Student: The target is an archaeal winged helix-turn-helix transcriptional regulator: MKDDKFLKCIVDANRRKILKFLGEGEKCVNEISEFTGIEQSLVSHHLKMLRDCGLVKGRQDGKKTMYSLSDDEIYSIIKMIEKVAYKIIKECE

The starting antibody Fv has its heavy (HC) and light (LC) chains each numbered sequentially: VH: QVQLVQSGAEVKKPGASVKVSCKASGYTFTDYAMHWVRQAPGQGLEWMGYIRPRSGSTKYNEKFKGKATMTSDTSASTAYMELSSLRSDDTAVYYCARLDFDEFIPEDYWGQGTTVTVSS VL: DIVMTQSPSTLSASVGDRVTITCKASQSVFLRFAWYQQKPGKAPKLLISDAIYLQSGVPSRFSGSGSGTEFTLTISSLQPDDFATYFCQQHLRGLLTFGQGTKLEIK

A model of the two together, with the target as the first chain:
Amino acid sequence: MKDDKFLKCIVDANRRKILKFLGEGEKCVNEISEFTGIEQSLVSHHLKMLRDCGLVKGRQDGKKTMYSLSDDEIYSIIKMIEKVAYKIIKECE
Amino acid sequence: QVQLVQSGAEVKKPGASVKVSCKASGYTFTDYAMHWVRQAPGQGLEWMGYIRPRSGSTKYNEKFKGKATMTSDTSASTAYMELSSLRSDDTAVYYCARLDFDEFIPEDYWGQGTTVTVSS
Amino acid sequence: DIVMTQSPSTLSASVGDRVTITCKASQSVFLRFAWYQQKPGKAPKLLISDAIYLQSGVPSRFSGSGSGTEFTLTISSLQPDDFATYFCQQHLRGLLTFGQGTKLEIK
């Protein structure tokens, strides 16, 4: 199912962190690595997964690829999921 | 506690330049972007751009490309914004701000503002 | 470029009134949207993030609603401390735009 593929792609915390940072606009692997603290080869691996599930797109800019969200609404969805999860966990504690 | 302290008021003639400083304390300076926002007398807020101190990367409002230059000195925890070729319509209060929209719980911190007056 | 248009530009109201300020975006900004309060001679202060979430220390009489292109700030029972200028702001793709502001004045 298409929504299953989307959900499986976003369960990983590193992929969510990358998606939120791309909410600022286009970024290359080095920028994502510097901001997220995730090692560059792992960032590249996650970007491939995000691209395969259709959440991220690439644009060639000279020798580097610029990555962006395929849909700007993705940022808001990820942030809202996390805010609701925080509220629920806080009430259970 | 987070504090942003800006340099003092400036009076300039048209054609001059000005460099406003913003010294940050109470947090890790390289972890957050520093934004610049101006407010002309009796007017609204106008976003100028930001710098990310760790990388030195910048994003500018298109209106201010070629007019404003944003830099930082990580060893001094200080951001700078330089305006070139000043005109009378550059007269404004200039704020630095840490605007954390992407954080789980967003916070904002503002400098006190720097008044730049451009008059002949 | 995304234009943020506030209405009204000036609002006169009395203590105890319910007031509503609206902000329209020229294209969808989803929930990448905030409300700020500014008092004379002071820097702005964030009131509401992500269109609907009250910042710490903001009284519950403030509320935000909307998504996409139309957003509303409501003060349910106006207090003396609430007379200020209010700005909406979008931050889609890391590019920020403020509305022109709404000055809330005592009647």
């Amino acid at each position: 199912m298409k929504d299953d593929k989307f959900l499986k792609c976003i369960v990983d915390a590193n992929r969510r962190k990358i998606l939120k940072f791309l909410g600022e606009g286009e970024k290359c692997v080095n920028e994502i690595s510097e901001f997220t603290g995730i090692e560059q080869s792992l960032v590249s691996h996650h970007l491939k997964m995000l691209r395969d599930c259709g959440l991220v797109k690439g644009r060639q800019d000279g020798k580097k690829t610029m990555y962006s969200l395929s849909d700007d609404e993705i940022y808001s969805i990820i942030k809202m999921i996390e805010k609701v999860a925080y509220k629920i966990i806080k009430e259970c504690e | 506690q987070v504090q942003l302290v800006q340099s003092g008021a400036e009076v300039k003639k048209p054609g001059a330049s000005v460099k406003v400083s913003c010294k940050a304390s109470g947090y890790t300076f390289t972890d957050y972007a520093m934004h610049w926002v101006r407010q002309a007398p009796g007017q609204g807020l106008e976003w100028m751009g930001y710098i990310r101190p760790r990388s030195g990367s910048t994003k500018y409002n298109e209106k201010f490309k070629g007019k404003a230059t944003m830099t930082s000195d990580t060893s001094a925890s200080t951001a700078y914004m330089e305006l070139s070729s000043l005109r009378s319509d550059d007269t404004a209060v200039y704020y630095c701000a840490r605007l954390d929209f992407d954080e789980f719980i967003p916070e904002d911190y503002w400098g006190q503002g720097t008044t730049v007056t451009v008059s002949s | 470029d995304i234009v943020m248009t506030q209405s009204p530009s000036t609002l006169s109201a009395s203590v105890g009134d319910r007031v509503t300020i609206t902000c329209k975006a020229s294209q969808s900004v989803f929930l990448r949207f905030a409300w700020y309060q500014q008092k004379p001679g002071k820097a702005p202060k964030l009131l509401i993030s992500d269109a609907i979430y009250l910042q710490s220390g903001v009284p519950s009489r403030f509320s935000g609603s909307g998504s996409g292109t139309e957003f509303t700030l409501t003060i349910s029972s106006l207090q003396p401390d609430d007379f200020a200028t209010y700005f909406c702001q979008q931050h889609l793709r890391g590019l920020l735009t403020f509305g022109q502001g709404t000055k809330l004045e005592i009647k």

Tutor: All structures and outcomes here come from computation rather than experiment.

Student: Could you check whether HC Y50G gives the target a stronger partner than the starting sequence?

Tutor: No, it gives a predicted weaker one. HC Tyr50, in CDR-H2, hydrogen bonds to target Glu24, and with glycine there is no reliable model of the complex. Removing both the ring and its hydroxyl probably costs an anchor, so the start remains the parent sequence.

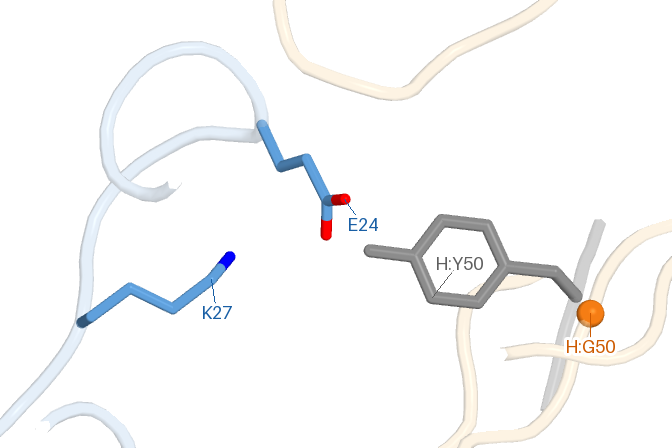
HC Y50G is shown near target Glu24 and Lys27, with the old side chain gray, the new residue orange and the target's residues blue. Dashes in these pictures mark polar contacts in a single prediction; some don't hold up in repeat predictions, and the text doesn't count them.

Student: How would you characterise the binding outcome of HC I105V?

Tutor: Predicted binding is essentially unchanged. HC Ile105, in CDR-H3, only grazes target Tyr86, whereas the smaller valine rests against it. That contact brings no clear advantage, and isoleucine stays.

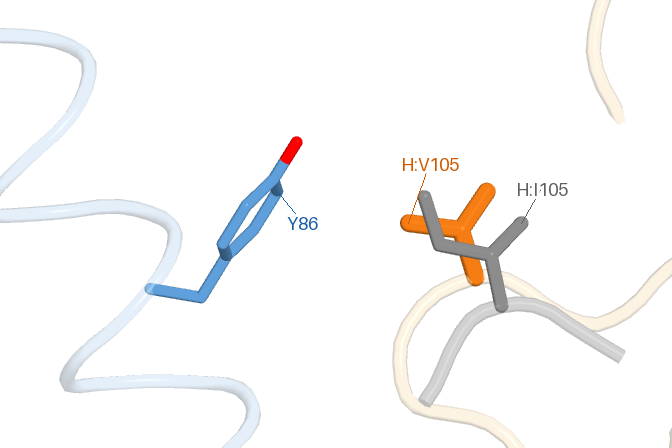
HC I105V is shown beside target Tyr86.

Student: Could LC Y53F cost the binder some of its grip?

Tutor: Yes, the modelled grip loosens. LC Tyr53, in CDR-L2, lies against target Met80 and Lys83, while the phenylalanine variant cannot be placed with confidence. Only the hydroxyl is removed, so it seems to matter, although these contacts do not show why.

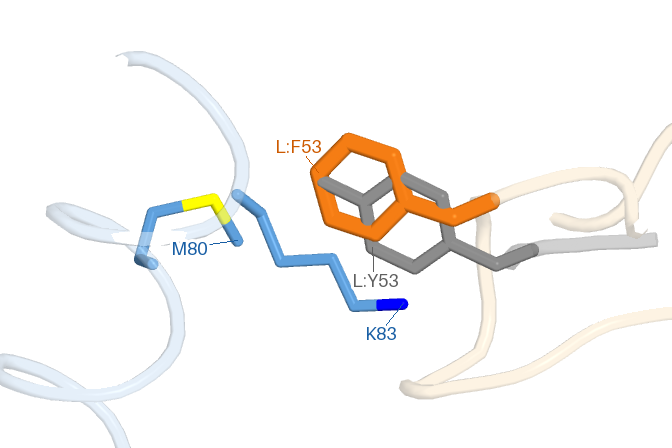
LC Y53F is shown with target Met80 and Lys83.

Student: Does LC D50W make a stronger partner than the parent sequence?

Tutor: No, a weaker one is predicted. LC Asp50, in CDR-L2, forms salt bridges with target Lys79 and Lys83. Tryptophan yields no dependable bound structure, plausibly because it puts a bulky, neutral ring where two positive charges had a partner.

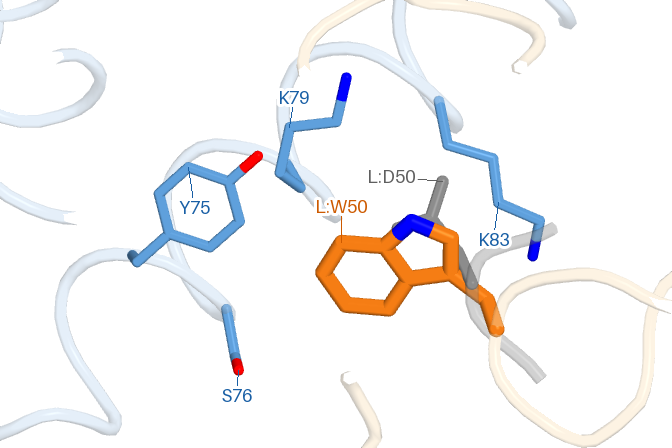
LC D50W is shown with target Tyr75, Ser76, Lys79 and Lys83.

Student: Characterise the binding outcome of LC L31V.

Tutor: Binding is computed to be impaired. LC Leu31, in CDR-L1, just brushes target Ser76 and Met80, and the valine variant has no convincing placement. Such light contacts do not explain the loss. The parent sequence is still the starting one.

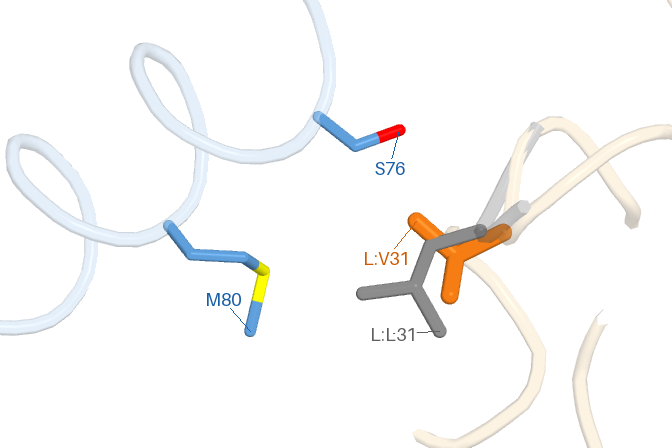
LC L31V is shown near target Ser76 and Met80.

Student: Might LC L92H loosen the binder's hold?

Tutor: No, the predicted hold stays about as before. LC Leu92, in CDR-L3, sits against target Asp72, and histidine keeps that contact while adding a hydrogen bond. Elsewhere, HC Lys59 is no longer close to the like-charged target Lys27, but HC Phe104 loses its packing and backbone hydrogen bond with target Lys83. The gains and losses may cancel, and the edit is not kept.

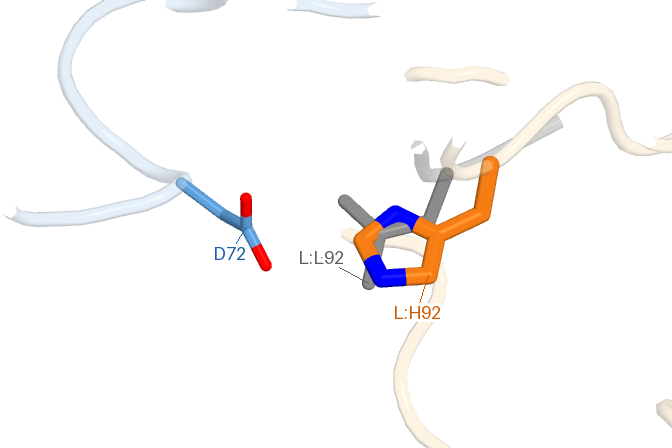
LC L92H is shown beside target Asp72.

Student: Could you check whether HC F104P gives the target a stronger partner?

Tutor: Yes, it is predicted to be stronger. HC Phe104, in CDR-H3, lies against target Glu82, Lys83 and Tyr86, with a backbone hydrogen bond to Lys83. Proline gives up the packing against Lys83 but keeps the rest, and the backbone of HC Asp102 gains a hydrogen bond to target Lys20. Proline restricts backbone motion, so it may hold the loop in a suitable shape. This variant becomes the parent sequence.

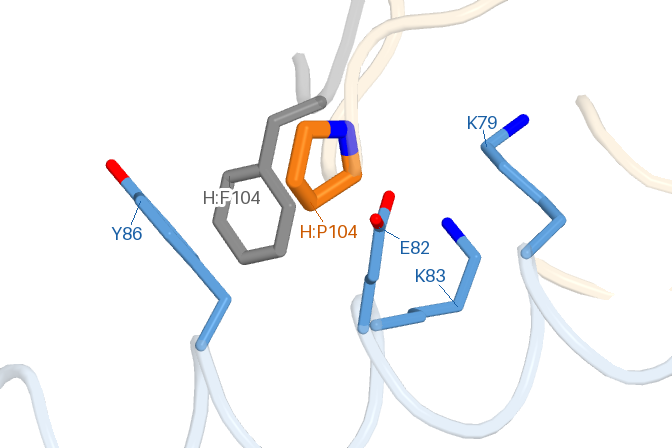
HC F104P is shown with target Lys79, Glu82, Lys83 and Tyr86.

Student: What is the binding outcome of HC R52W?

Tutor: Modelled binding is impaired. HC Arg52, in CDR-H2, makes a salt bridge with target Glu24 and leans on target Phe35. Tryptophan preserves only the Phe35 contact, suggesting that an aromatic surface cannot make up for the charge pair. Arginine stays.

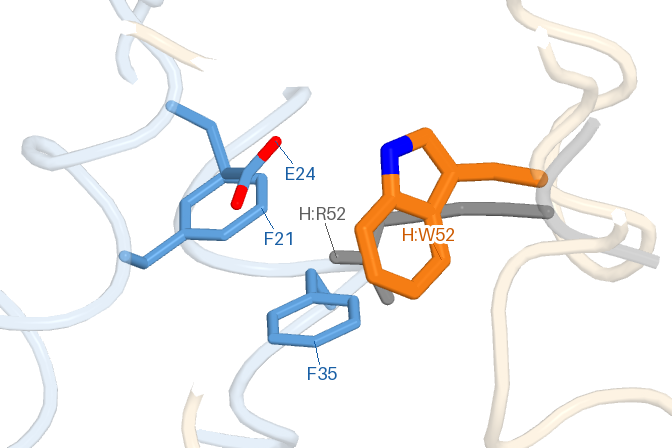
HC R52W is shown with target Phe21, Glu24 and Phe35.

Student: With proline now next door, could HC I105V cost any grip?

Tutor: No, the computed grip is much the same. In this parent sequence HC Ile105 already rests on target Tyr86, and valine does likewise. Either branched hydrophobic side chain appears adequate, so isoleucine is retained.

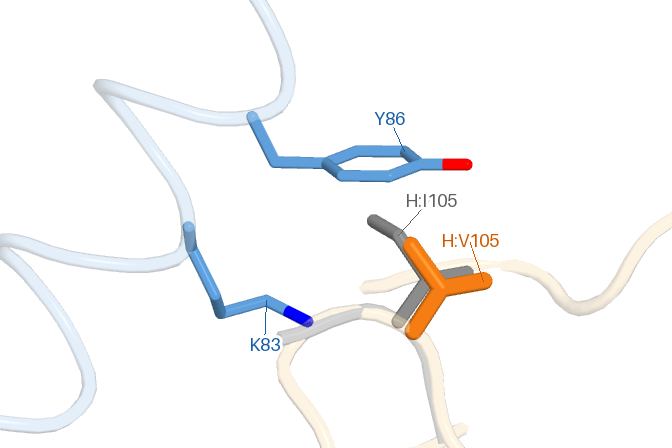
HC I105V is shown near target Lys83 and Tyr86.

Student: Would LC D50Y give the target a stronger partner than the parent sequence?

Tutor: No, a far weaker one is predicted. LC Asp50 pairs with target Lys79 and Lys83 and also packs against the latter, while tyrosine leaves no trustworthy bound arrangement. Like tryptophan, it removes the charge and adds bulk, and either could be responsible. Aspartate stays.

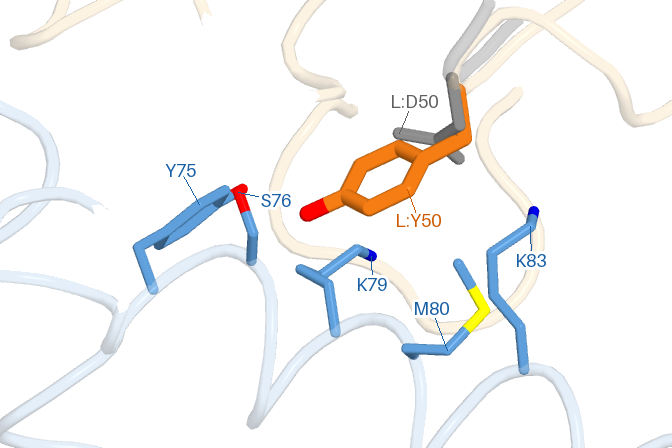
LC D50Y is shown with target Tyr75, Ser76, Lys79, Met80 and Lys83.

Student: How does binding fare with HC P104R?

Tutor: It is predicted to be impaired. Like HC Pro104, arginine contacts target Glu82 and Tyr86 and hydrogen bonds through its backbone to target Lys83, so the contacts do not explain the difference. Proline outranks both phenylalanine and arginine, which fits a role in shaping the loop, and it remains.

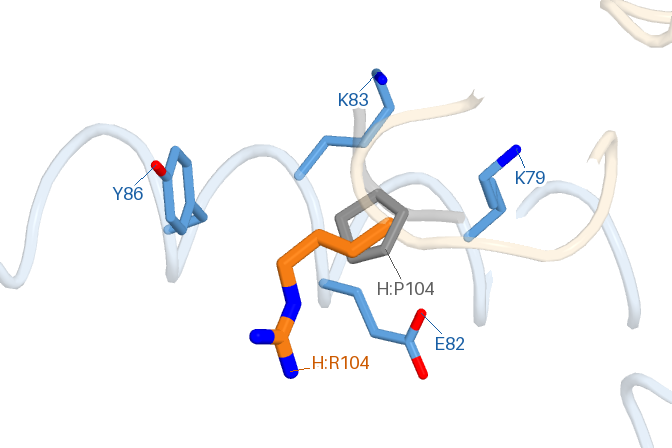
HC P104R is shown with target Lys79, Glu82, Lys83 and Tyr86.

Student: Could HC D102L cost the binder some of its grip on the target?

Tutor: No, the modelled grip tightens. HC Asp102, in CDR-H3, touches and hydrogen bonds to target Tyr75, but places its negative charge near target Glu24. Leucine loses that hydrogen bond, keeps the backbone bond to target Lys20, and nestles among target Lys20, Phe21, Glu24, Phe35 and Tyr75. HC Arg52 also gains contact with target Phe21, and HC Ser57 a hydrogen bond to target Glu31.

The likely benefit is relief of charge repulsion together with a better fit, since aromatic rings and the carbon stems of charged side chains make good neighbours for leucine. The edit joins HC F104P in the parent sequence.

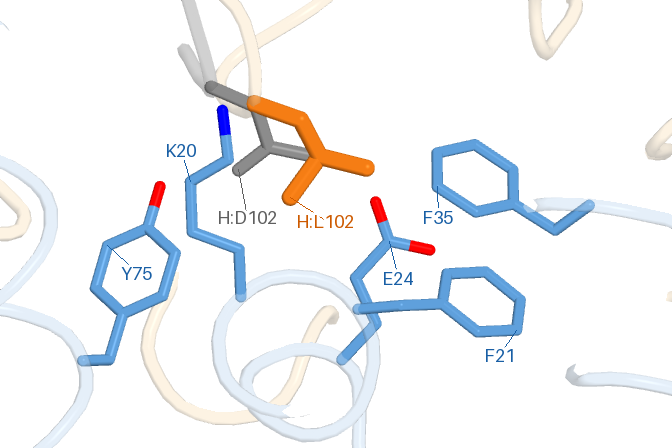
HC D102L is shown with target Lys20, Phe21, Glu24, Phe35 and Tyr75.

Student: Is the LC F30G variant a stronger partner than this parent sequence?

Tutor: No, it is predicted to be roughly equivalent. LC Phe30, in CDR-L1, lies against target Asp72 and Glu73. Glycine makes no consistent contact, and the bond from HC Ser57 to target Glu31 disappears too. An aromatic ring may gain little from that acidic surface, but removing it brings no clear benefit, so it stays.

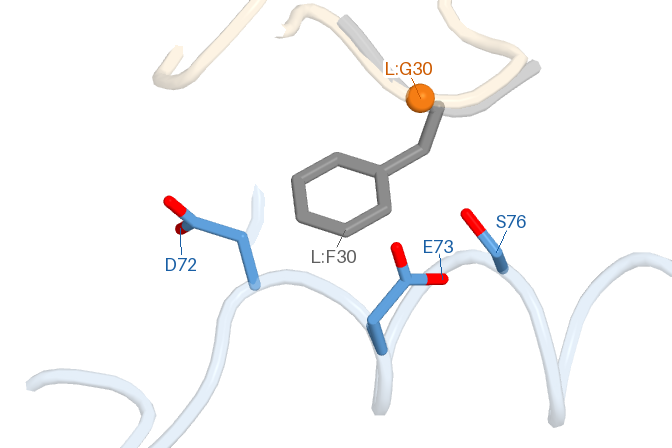
LC F30G is shown near target Asp72, Glu73 and Ser76.

Student: Characterise the binding outcome of HC R52E.

Tutor: Impaired binding is expected. HC Arg52 packs against target Phe21 and Phe35 and pairs with target Glu24, whereas glutamate merely skims Phe21. HC Tyr50 also loses its hydrogen bond to Glu24, while LC Arg32 gains a salt bridge to that residue and stops packing against target Gly23. Both replacements of HC Arg52 break its salt bridge and fare worse, suggesting that this pairing matters. The parent sequence stands.

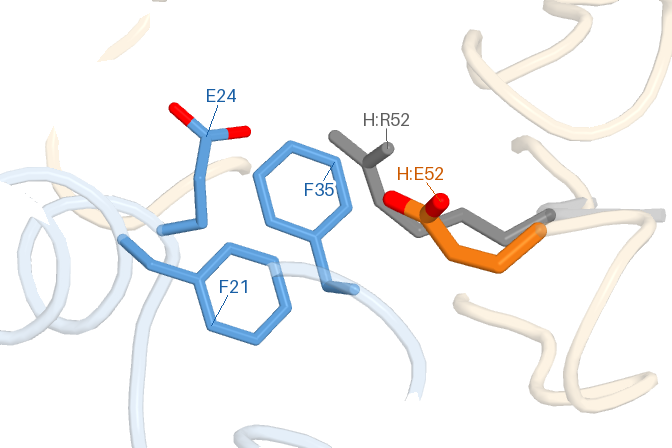
HC R52E is shown with target Phe21, Glu24 and Phe35.

Student: Might LC R32I weaken the binder's grip?

Tutor: No, the predicted grip tightens. LC Arg32, in CDR-L1, hydrogen bonds to the backbone of target Gly23 and rests against both Gly23 and target Tyr75. Isoleucine keeps only the Tyr75 contact. Meanwhile LC His91 gains a hydrogen bond to Tyr75, and HC Glu103 loses its backbone bond to target Lys79. A compact hydrophobic side chain may suit the tyrosine ring while letting the histidine reach it. This edit is carried forward.

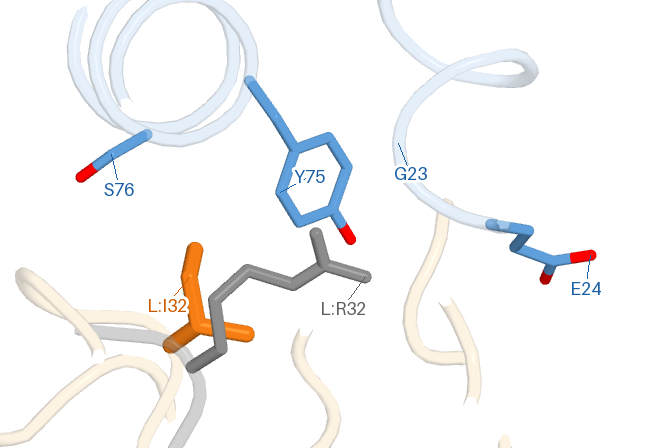
LC R32I is shown with target Gly23, Glu24, Tyr75 and Ser76.

Student: Which variant ranks highest overall?

Tutor: The one combining HC F104P/D102L with LC R32I. Its predicted binding is far better than the start's, though confidence in the modelled interface is moderate. Its sequence is: VH: QVQLVQSGAEVKKPGASVKVSCKASGYTFTDYAMHWVRQAPGQGLEWMGYIRPRSGSTKYNEKFKGKATMTSDTSASTAYMELSSLRSDDTAVYYCARLDFLEPIPEDYWGQGTTVTVSS VL: DIVMTQSPSTLSASVGDRVTITCKASQSVFLIFAWYQQKPGKAPKLLISDAIYLQSGVPSRFSGSGSGTEFTLTISSLQPDDFATYFCQQHLRGLLTFGQGTKLEIK

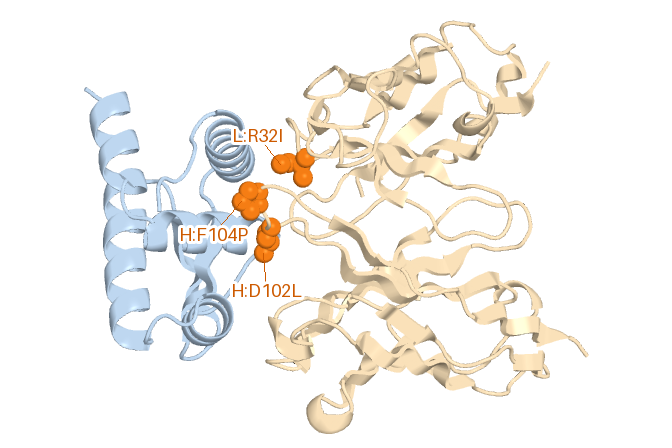
The whole final complex is shown with the target pale blue, the binder pale orange and the side chains changed by HC F104P/D102L and LC R32I as orange spheres.

Student: What does this target want from a binder?

Tutor: The predictions favor aliphatic side chains around target Tyr75: isoleucine at LC 32, and leucine at HC 102, which also reaches target Phe35. They favor proline at HC 104, possibly for loop shape. They also favor keeping the polar partners: HC Tyr50 and Arg52 for target Glu24, and LC Asp50 for target Lys79 and Lys83. LC Arg93 pairs with target Asp72 in the model, though no variant tests its importance.

LC Tyr53 and Leu31 are best retained, for reasons that are less clear, while valine at HC 105, glycine at LC 30 and histidine at LC 92 appear tolerated. The predictions argue against an acid at HC 52 or 102 near target Glu24, a large aromatic in place of HC Arg52 or LC Asp50, and stripping HC Tyr50 down to glycine.